# Design review: a nanobody against a bacterial polymerase nucleotidyl transferase domain-containing protein

Target sequence: MVVHESIELKKREIEELCRAHSVRRLDLFGSAVSDRFDLRSSDVDVLVEFDAGPGFDYFGTYFDLKEGLERVLGRPVDLVSVTSIRNPFFKQQVLETRELLYAA

Starting nanobody, numbered sequentially along the chain: QVQLQESGGGLVQAGGSLRLSCAASGYTVSTYGHGWYRQAPGKEREFVAAIFIDGGTVYADSVKGRFTISRDNAKNTVYLQMNSLKPEDTAVYYCAAYYSSFRGSAEYWGQGTQVTVSS

Predicted starting complex, target first:
Amino acid sequence: MVVHESIELKKREIEELCRAHSVRRLDLFGSAVSDRFDLRSSDVDVLVEFDAGPGFDYFGTYFDLKEGLERVLGRPVDLVSVTSIRNPFFKQQVLETRELLYAA
Amino acid sequence: QVQLQESGGGLVQAGGSLRLSCAASGYTVSTYGHGWYRQAPGKEREFVAAIFIDGGTVYADSVKGRFTISRDNAKNTVYLQMNSLKPEDTAVYYCAAYYSSFRGSAEYWGQGTQVTVSS
């Protein structure tokens, strides 16, 4: 599977955001990894796993990261935290279709 | 105008239960993420639990298995069910709402409700 080229152009900025927000792993999934992706019209589906320590503020960090990714990519981002997925069928599908963008 | 109002705090003996409510006005709770935070005297405010727009939840390790965050869209209210309370849970509990979109973001906080757990 191939990460969309327009997202690849922003990879260094995305890596900087990930380092600043305790991200262990960031992946693209859904339409962002399909051949139908159009950055001008599609939301970017992003999966995040945080490197959480004691007292980690999942909620605040989640929104700070989402806002930063939207600024870098110039379009809406659907940020999904691995730890908040409740539907195991959906979780399995996301994990099977994801494409790595960043790993700590 | 967005407003959050916490209620349901009080004094309870260790091992007891309380349910906190966060009544929202000026928006629909299903359109925002919500979190509970707490602050004990002399300590920094700490994360307790959150419920995201899609209904997913996360908890601080110190409360996992004892606390449950939920929401009732019909009552426009977010809840924190607190079971098996310990003296260490004594704090002012704050409800927060977060909205973020490509066009901007907003963050709102309630005034807090006191929870005191006696040994």
């Amino acid at each position: 599977m191939v990460v969309h080229e327009s997202i690849e152009l922003k990879k260094r900025e995305i890596e900087e955001l990930c380092r600043a927000h305790s991200v262990r792993r960031l992946d693209l999934f859904g339409s962002a990894v399909s051949d139908r992706f159009d950055l001008r019209s599609s939301d970017v589906d992003v999966l995040v796993e945080f490197d959480a320590g004691p007292g980690f503020d999942y909620f605040g960090t989640y929104f700070d990261l989402k806002e930063g990714l939207e600024r870098v990519l110039g379009r809406p981002v659907d940020l999904v935290s691995v730890t908040s997925i409740r539907n195991p069928f959906f979780k399995q599908q996301v994990l099977e279709t994801r494409e790595l963008l960043y790993a700590a | 105008q967005v407003q959050l109002q916490e209620s349901g705090g009080g004094l309870v003996q260790a091992g007891g239960s309380l349910r906190l409510s966060c009544a929202a006005s000026g928006y629909t709770v299903s359109t925002y993420g919500h979190g509970w935070y707490r602050q004990a005297p002399g300590k920094e405010r700490e994360f307790v639990a959150a419920i995201f727009i899609d209904g997913g939840t996360v908890y601080a390790d110190s409360v996992k298995g004892r606390f449950t965050i939920s929401r009732d869209n019909a009552k426009n209210t977010v809840y924190l069910q607190m079971n098996s309370l310990k003296p260490e849970d004594t704090a002012v509990y704050y409800c927060a709402a977060y909205y973020s979109s490509f066009r901007g973001s907003a963050e709102y906080w309630g005034q807090g409700t006191q929870v005191t757990v006696s040994s």

All structures and binding outcomes here are computed predictions, and none comes from a measurement.

## Step 1: Phe52Arg

Binder Phe52, in CDR2, rests against target Phe59, Tyr62, Phe63 and Ser84. Phe52Arg is predicted to weaken binding, so the starting design remains the running best. The variant has no reliable pose. A flexible, charged side chain is probably a poor substitute for a ring among three aromatic neighbors.

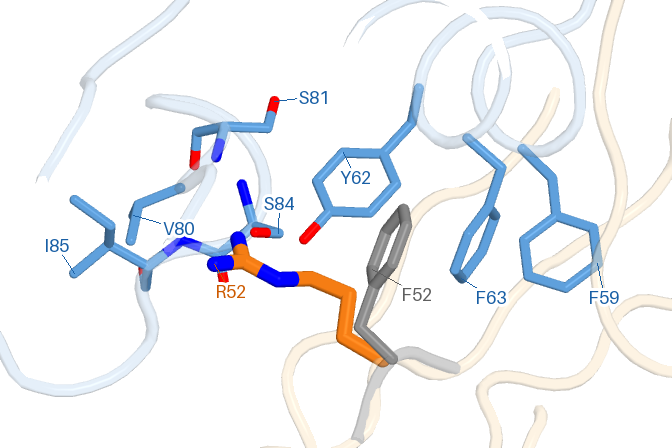
Phe52Arg overlaid on the earlier pose, with the old side chain gray, the new one orange and target residues, including Phe59, Tyr62 and Phe63, blue. The close-ups each come from a single predicted structure, whose polar contacts are dashed; the text follows the consensus of the predictions, so the two can differ.

## Step 2: Val58Trp, Ser100Ala, Ser101Thr

Binder Val58, in CDR2, contacts target Tyr58, Thr83 and Ser84. In CDR3, Ser100 meets target Phe63 and makes a backbone hydrogen bond to Lys66, while Ser101 grazes target Lys66 and Glu70. Following these changes, the target is expected to be bound far less well than by the running best. No dependable pose emerges, and added bulk at 58 cannot be separated from the loss of either serine.

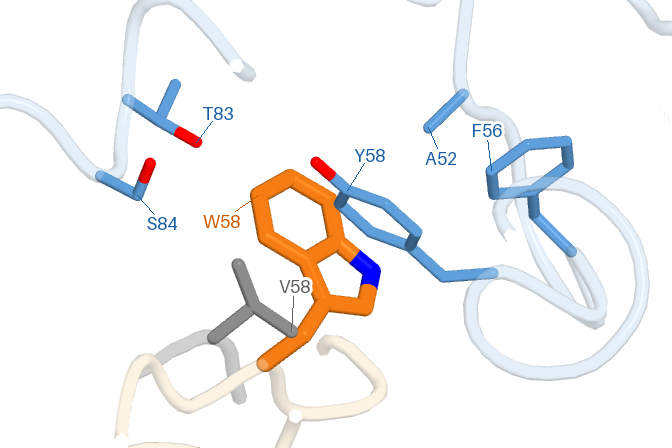
Val58Trp beside target Tyr58, Thr83 and Ser84.

## Step 3: Ala50Tyr, Ile51Lys, Phe102Glu

In the binder's CDR2, Ala50 touches target Phe59 and Ile51 has no lasting contact. CDR3's Phe102 lies across target Glu70, Gly74, Arg75 and Pro76, with a backbone hydrogen bond to Glu70. Given these changes, the variant is expected to fall far short of the running best. Its placement is uncertain. Crowding at target Phe59 and repulsion from Glu70 are both plausible causes.

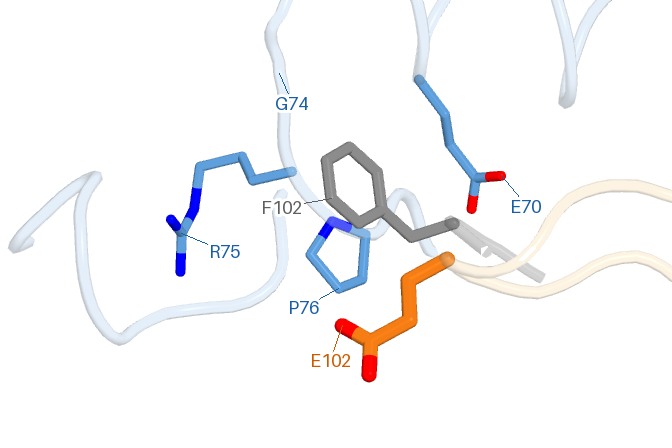
Phe102Glu overlaid on the earlier pose, near target Glu70, Gly74, Arg75 and Pro76.

## Step 4: Gly33Phe, Tyr98Glu, Ser100Asn

Binder Gly33, in CDR1, skims target Phe59 and Phe63. CDR3's Tyr98 presses against both rings, and Ser100 meets target Phe63 and Lys66. The modelled effect is greatly reduced target engagement, with no settled pose. Trading an aromatic ring for a carboxylate beside two phenylalanines looks costly, though the other changes may contribute.

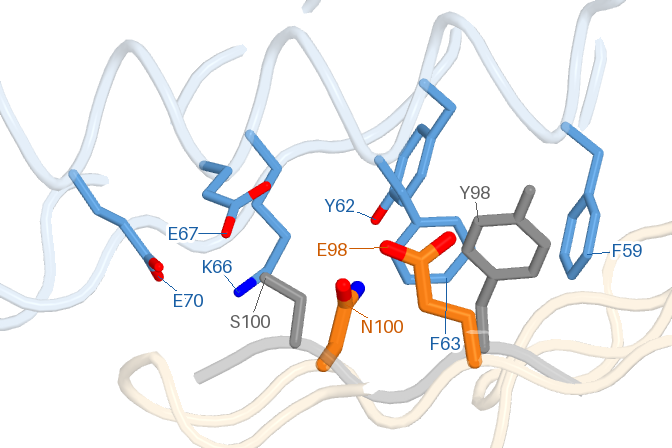
Ser100Asn and Tyr98Glu overlaid on the earlier pose, near target Phe59, Phe63 and Lys66.

## Step 5: Ser100Asp

Binder Ser100 sits against the target helix at Phe63 and Lys66. Predicted affinity for the Ser100Asp variant drops sharply, and its contacts cannot be assigned with confidence. Target Glu67 and Glu70 are nearby, so a larger, negatively charged side chain may be both cramped and repelled.

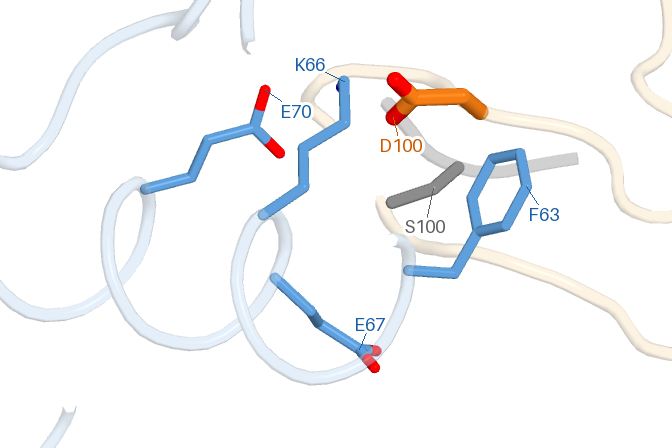
Ser100Asp overlaid on the earlier pose, near target Phe63, Lys66, Glu67 and Glu70.

## Step 6: Gly33Trp, His34Ala, Ser105His

Binder Gly33 and His34, in CDR1, both brush target Phe59, while CDR3's Ser105 hydrogen-bonds to target Glu67. Together the changes are predicted to weaken binding greatly. The complex has no clear arrangement. Tryptophan may not fit at 33 and histidine may disrupt the hydrogen bond, but neither change is isolated.

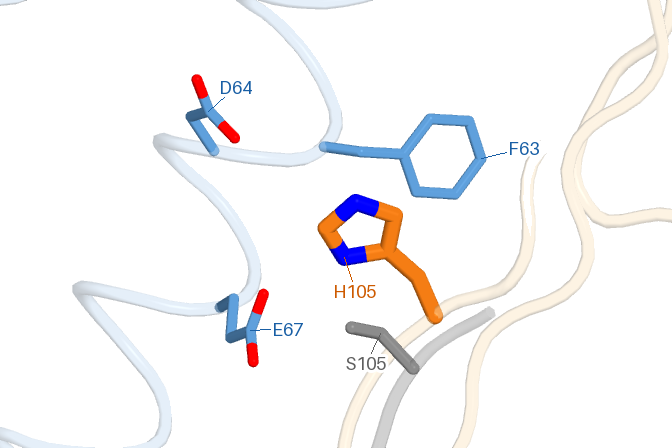
Ser105His beside target Phe63, Asp64 and Glu67.

## Step 7: Gly56Phe

Binder Gly56, in CDR2, only just reaches target Ser84 and Arg86. Following Gly56Phe, the target is expected to be bound better, and this variant becomes the running best.

The new ring lies against target Tyr58, Thr83 and Ser84, probably covering surface that glycine leaves open. Other contacts shift too. Binder Phe52 gains target Tyr58 and loses Ser84, and binder Ser100 gains a hydrogen bond to target Glu67. Binder Phe47 and Val58 lose target Tyr58 and Thr83, respectively.

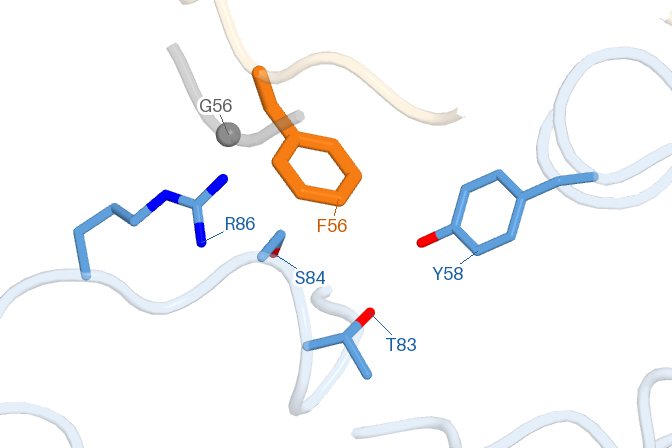
Gly56Phe beside target Tyr58, Thr83, Ser84 and Arg86.

## Step 8: Gly35Ile

Binder Gly35, in CDR1, makes marginal contact with target Phe59. Given Gly35Ile, the variant is expected to bind far less well than the running best. It cannot be placed reliably. The absence of a side chain at 35 probably leaves room that the target's ring needs.

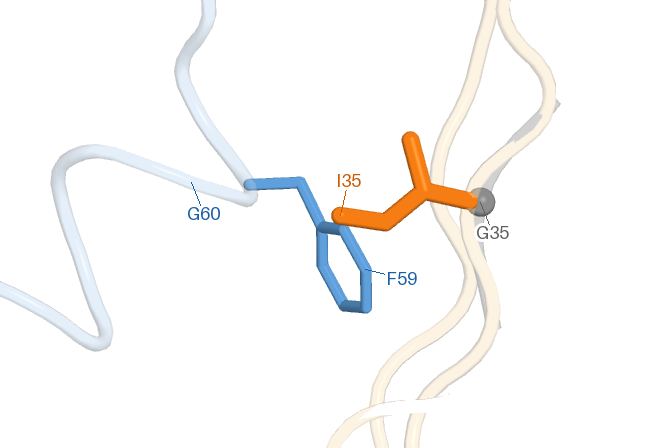
Gly35Ile overlaid on the earlier pose, near target Phe59 and Gly60.

## Step 9: Phe56Tyr

Binder Phe56 covers target Tyr58, Thr83 and Ser84. With Phe56Tyr, modelled engagement is comparable to the running best, which keeps phenylalanine. Tyrosine retains contact with target Tyr58 and Ser84 and hydrogen-bonds to Thr83, while binder Ser100 loses its bond to target Glu67. The ring seems to be what matters, with no net benefit from the hydroxyl.

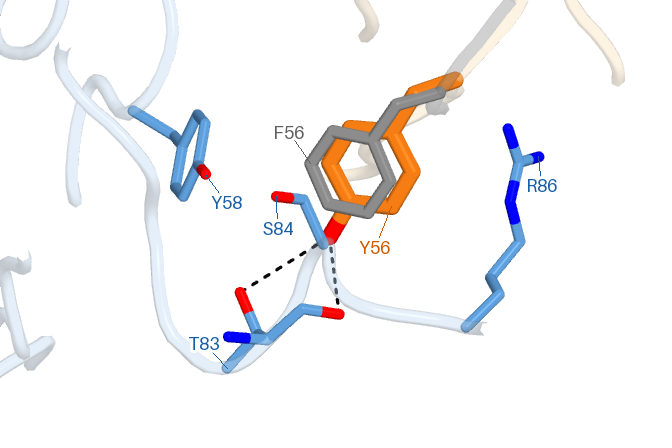
Phe56Tyr beside target Tyr58, Thr83 and Ser84.

## Step 10: Ser100Asn, Ser101Asn, Phe102Gln

Binder Ser100 contacts target Phe63 and Glu67, binder Ser101 grazes target Lys66 and Glu70, and binder Phe102 covers target Glu70 and the Gly74–Pro76 loop. Predicted affinity for this variant falls steeply, and no trustworthy pose is found. Losing the ring at 102 or enlarging 100 could each be responsible.

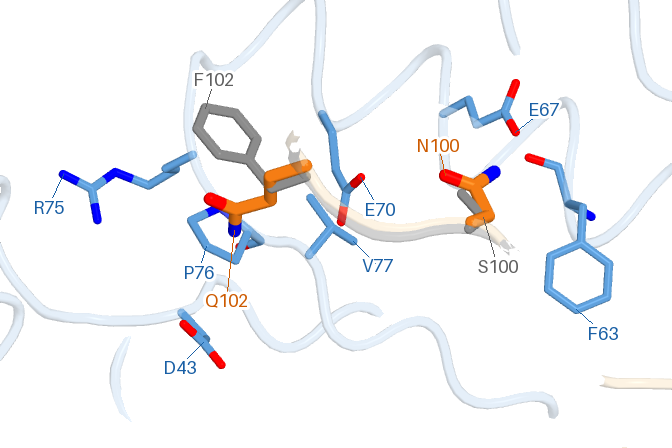
Phe102Gln and Ser100Asn overlaid on the earlier pose, near target Phe63, Glu67, Glu70 and Pro76.

## Step 11: Phe52Met, Phe56Tyr, Ser100Ala

Binder Phe52 nestles among target Tyr58, Phe59, Tyr62 and Phe63. Binder Phe56 covers target Tyr58, Thr83 and Ser84, and binder Ser100 hydrogen-bonds to target Glu67. These changes are predicted to weaken binding severely, leaving the pose unresolved. Since Phe56Tyr alone is neutral, suspicion falls on the lost ring at 52, the lost hydroxyl at 100, or both.

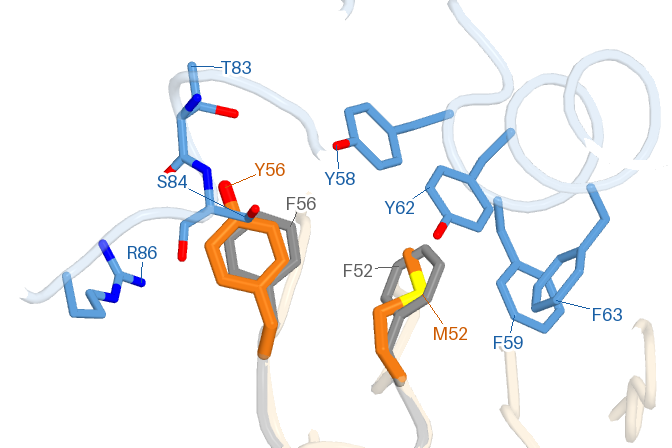
Phe52Met and Phe56Tyr overlaid on the earlier pose, near target Tyr58, Phe59, Tyr62 and Phe63.

## Step 12: Phe56Gly, Phe102Tyr, Ser105Thr

Binder Phe56 meets target Tyr58, Thr83 and Ser84, binder Phe102 meets target Glu70 and the following loop, and binder Ser105 bonds to target Glu67. Following these changes, the target is expected to be bound far more weakly than by the running best. New contacts are uncertain. Undoing step 7 likely explains some of the loss, but the share of each CDR3 change is unknown.

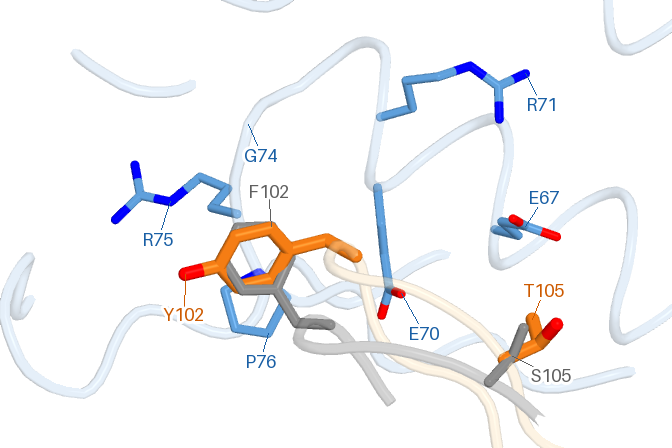
Phe102Tyr and Ser105Thr beside target Glu67, Glu70, Gly74 and Pro76.

## Step 13: Gly33Leu

Binder Gly33 lightly touches target Phe59. Given Gly33Leu, the variant is expected to fall far behind the running best. It has no convincing pose. As at 35, a hydrophobic side chain probably takes up needed space, which also fits the variants carrying phenylalanine or tryptophan at 33.

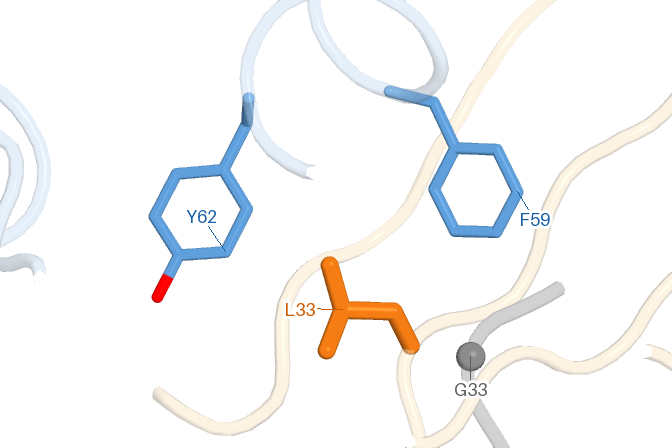
Gly33Leu beside target Phe59 and Tyr62.

## Step 14: Val58Tyr, Phe102Tyr, Glu107Arg

Binder Val58 touches target Tyr58, binder Phe102 covers target Glu70 and the Gly74–Pro76 loop, and CDR3's Glu107 has no stable contact. Modelled target engagement is greatly improved, and all three changes pass into the running best.

Binder Arg107 forms salt bridges with target Asp64 and Glu67. Binder Tyr102 keeps the old ring's contacts and adds a hydrogen bond to the backbone of target Gly74. Binder Tyr58 rests on target Tyr58, and framework Tyr37 gains a hydrogen bond to the backbone of target Gly60. Reversing a charge beside an acidic helix face is an attractive explanation, but no change can be credited alone.

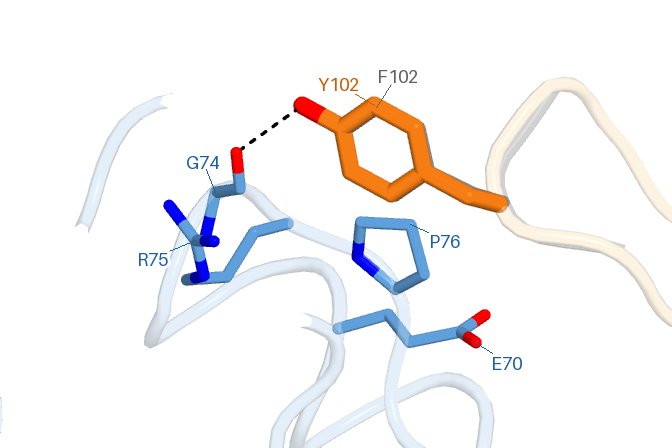
Phe102Tyr beside target Glu70, Gly74, Arg75 and Pro76.

## Step 15: Phe56Gly, Tyr58Val, Gly104Arg

Binder Phe56 and Tyr58 both lean on target Tyr58, while CDR3's Gly104 makes no consistent contact. Predicted affinity for this variant goes down sharply. Binder Gly56 and Arg104 have no steady partners, binder Val58 touches target Gly55 instead, and binder Phe52 loses target Phe63. Removing two rings probably loosens CDR2's hold, though arginine might also disturb CDR3.

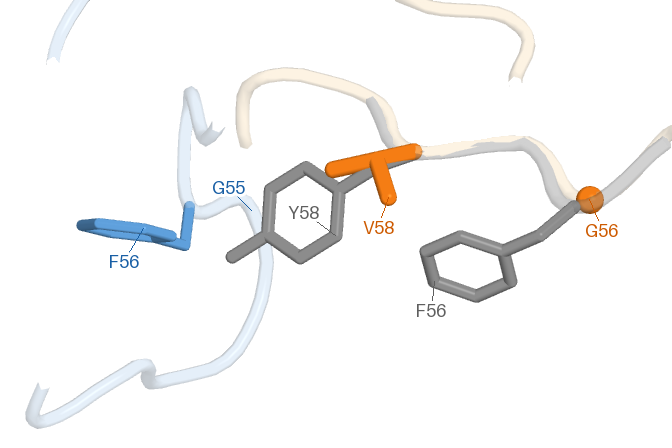
Tyr58Val and Phe56Gly near target Gly55 and Phe56, with the old binder overlaid on the new pose.

## Step 16: Phe52Trp

Binder Phe52 contacts target Tyr58, Phe59, Tyr62 and Phe63. Phe52Trp is predicted to weaken binding greatly. Tryptophan keeps the first three partners but loses Phe63. Aromatic character alone appears insufficient, as the larger ring system probably fits this cluster less well.

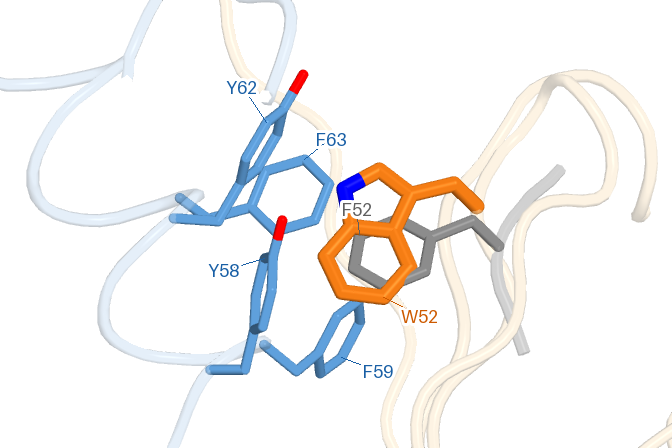
Phe52Trp among target Tyr58, Phe59, Tyr62 and Phe63.

## Step 17: Tyr58Thr, Arg103Leu, Gly104Arg

Binder Tyr58 sits against target Tyr58, while CDR3's Arg103 and Gly104 lack regular contacts. Following these changes, the target is expected to be bound far less well than by the running best.

Binder Thr58 still reaches target Tyr58, binder Leu103 grazes target Glu70, and binder Arg104 finds no steady partner. Binder Tyr102 gains a hydrogen bond to the backbone of target Arg75, but binder Tyr37 loses its bond to target Gly60 and binder Arg107 its salt bridge to target Glu67. Less buried surface at 58 or a reshaped CDR3 may be responsible.

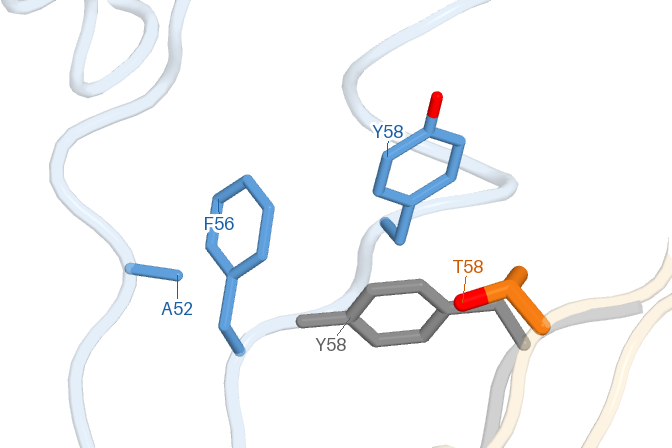
Tyr58Thr beside target Ala52, Phe56 and Tyr58.

## The resulting design

The overall best is the step 14 design, carrying Gly56Phe, Val58Tyr, Phe102Tyr and Glu107Arg. It is predicted to bind far better than the start, with a confidently modelled interface.

Final sequence: QVQLQESGGGLVQAGGSLRLSCAASGYTVSTYGHGWYRQAPGKEREFVAAIFIDGFTYYADSVKGRFTISRDNAKNTVYLQMNSLKPEDTAVYYCAAYYSSYRGSARYWGQGTQVTVSS

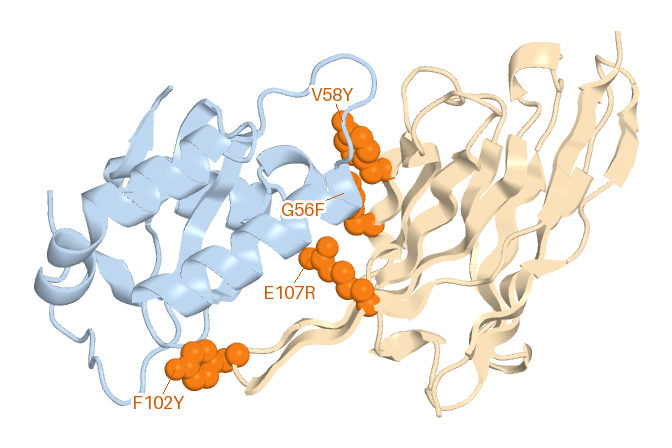
The final complex, with the target pale blue, the binder pale orange and side chains that differ from the start as orange spheres.

## What this target wants from a binder

The predictions favor an aromatic cradle for target Tyr58, Phe59, Tyr62 and Phe63, built from binder Tyr37, Phe47, Phe52 and Tyr98 together with the small Ala50. Binder Tyr37 also hydrogen-bonds to target Asp57 and Gly60. Phenylalanine is preferred at binder position 52, while phenylalanine or tyrosine at 56 extends coverage to target Thr83 and Ser84.

Along the target's acidic helix face, the favored binder has serines at 100 and 105 and arginine at 107. Binder tyrosines at 58 and 102 meet target Tyr58 and the Gly74–Pro76 loop, respectively. The benefit of these two tyrosines and the arginine is supported only as a set.

Single changes to the binder argue against bulky replacements for Gly33 or Gly35, arginine or tryptophan at 52, and aspartate at 100. With less certainty, because the changes come in groups, the predictions also disfavor removing the rings at 58, 98 or 102 and placing arginine at 104.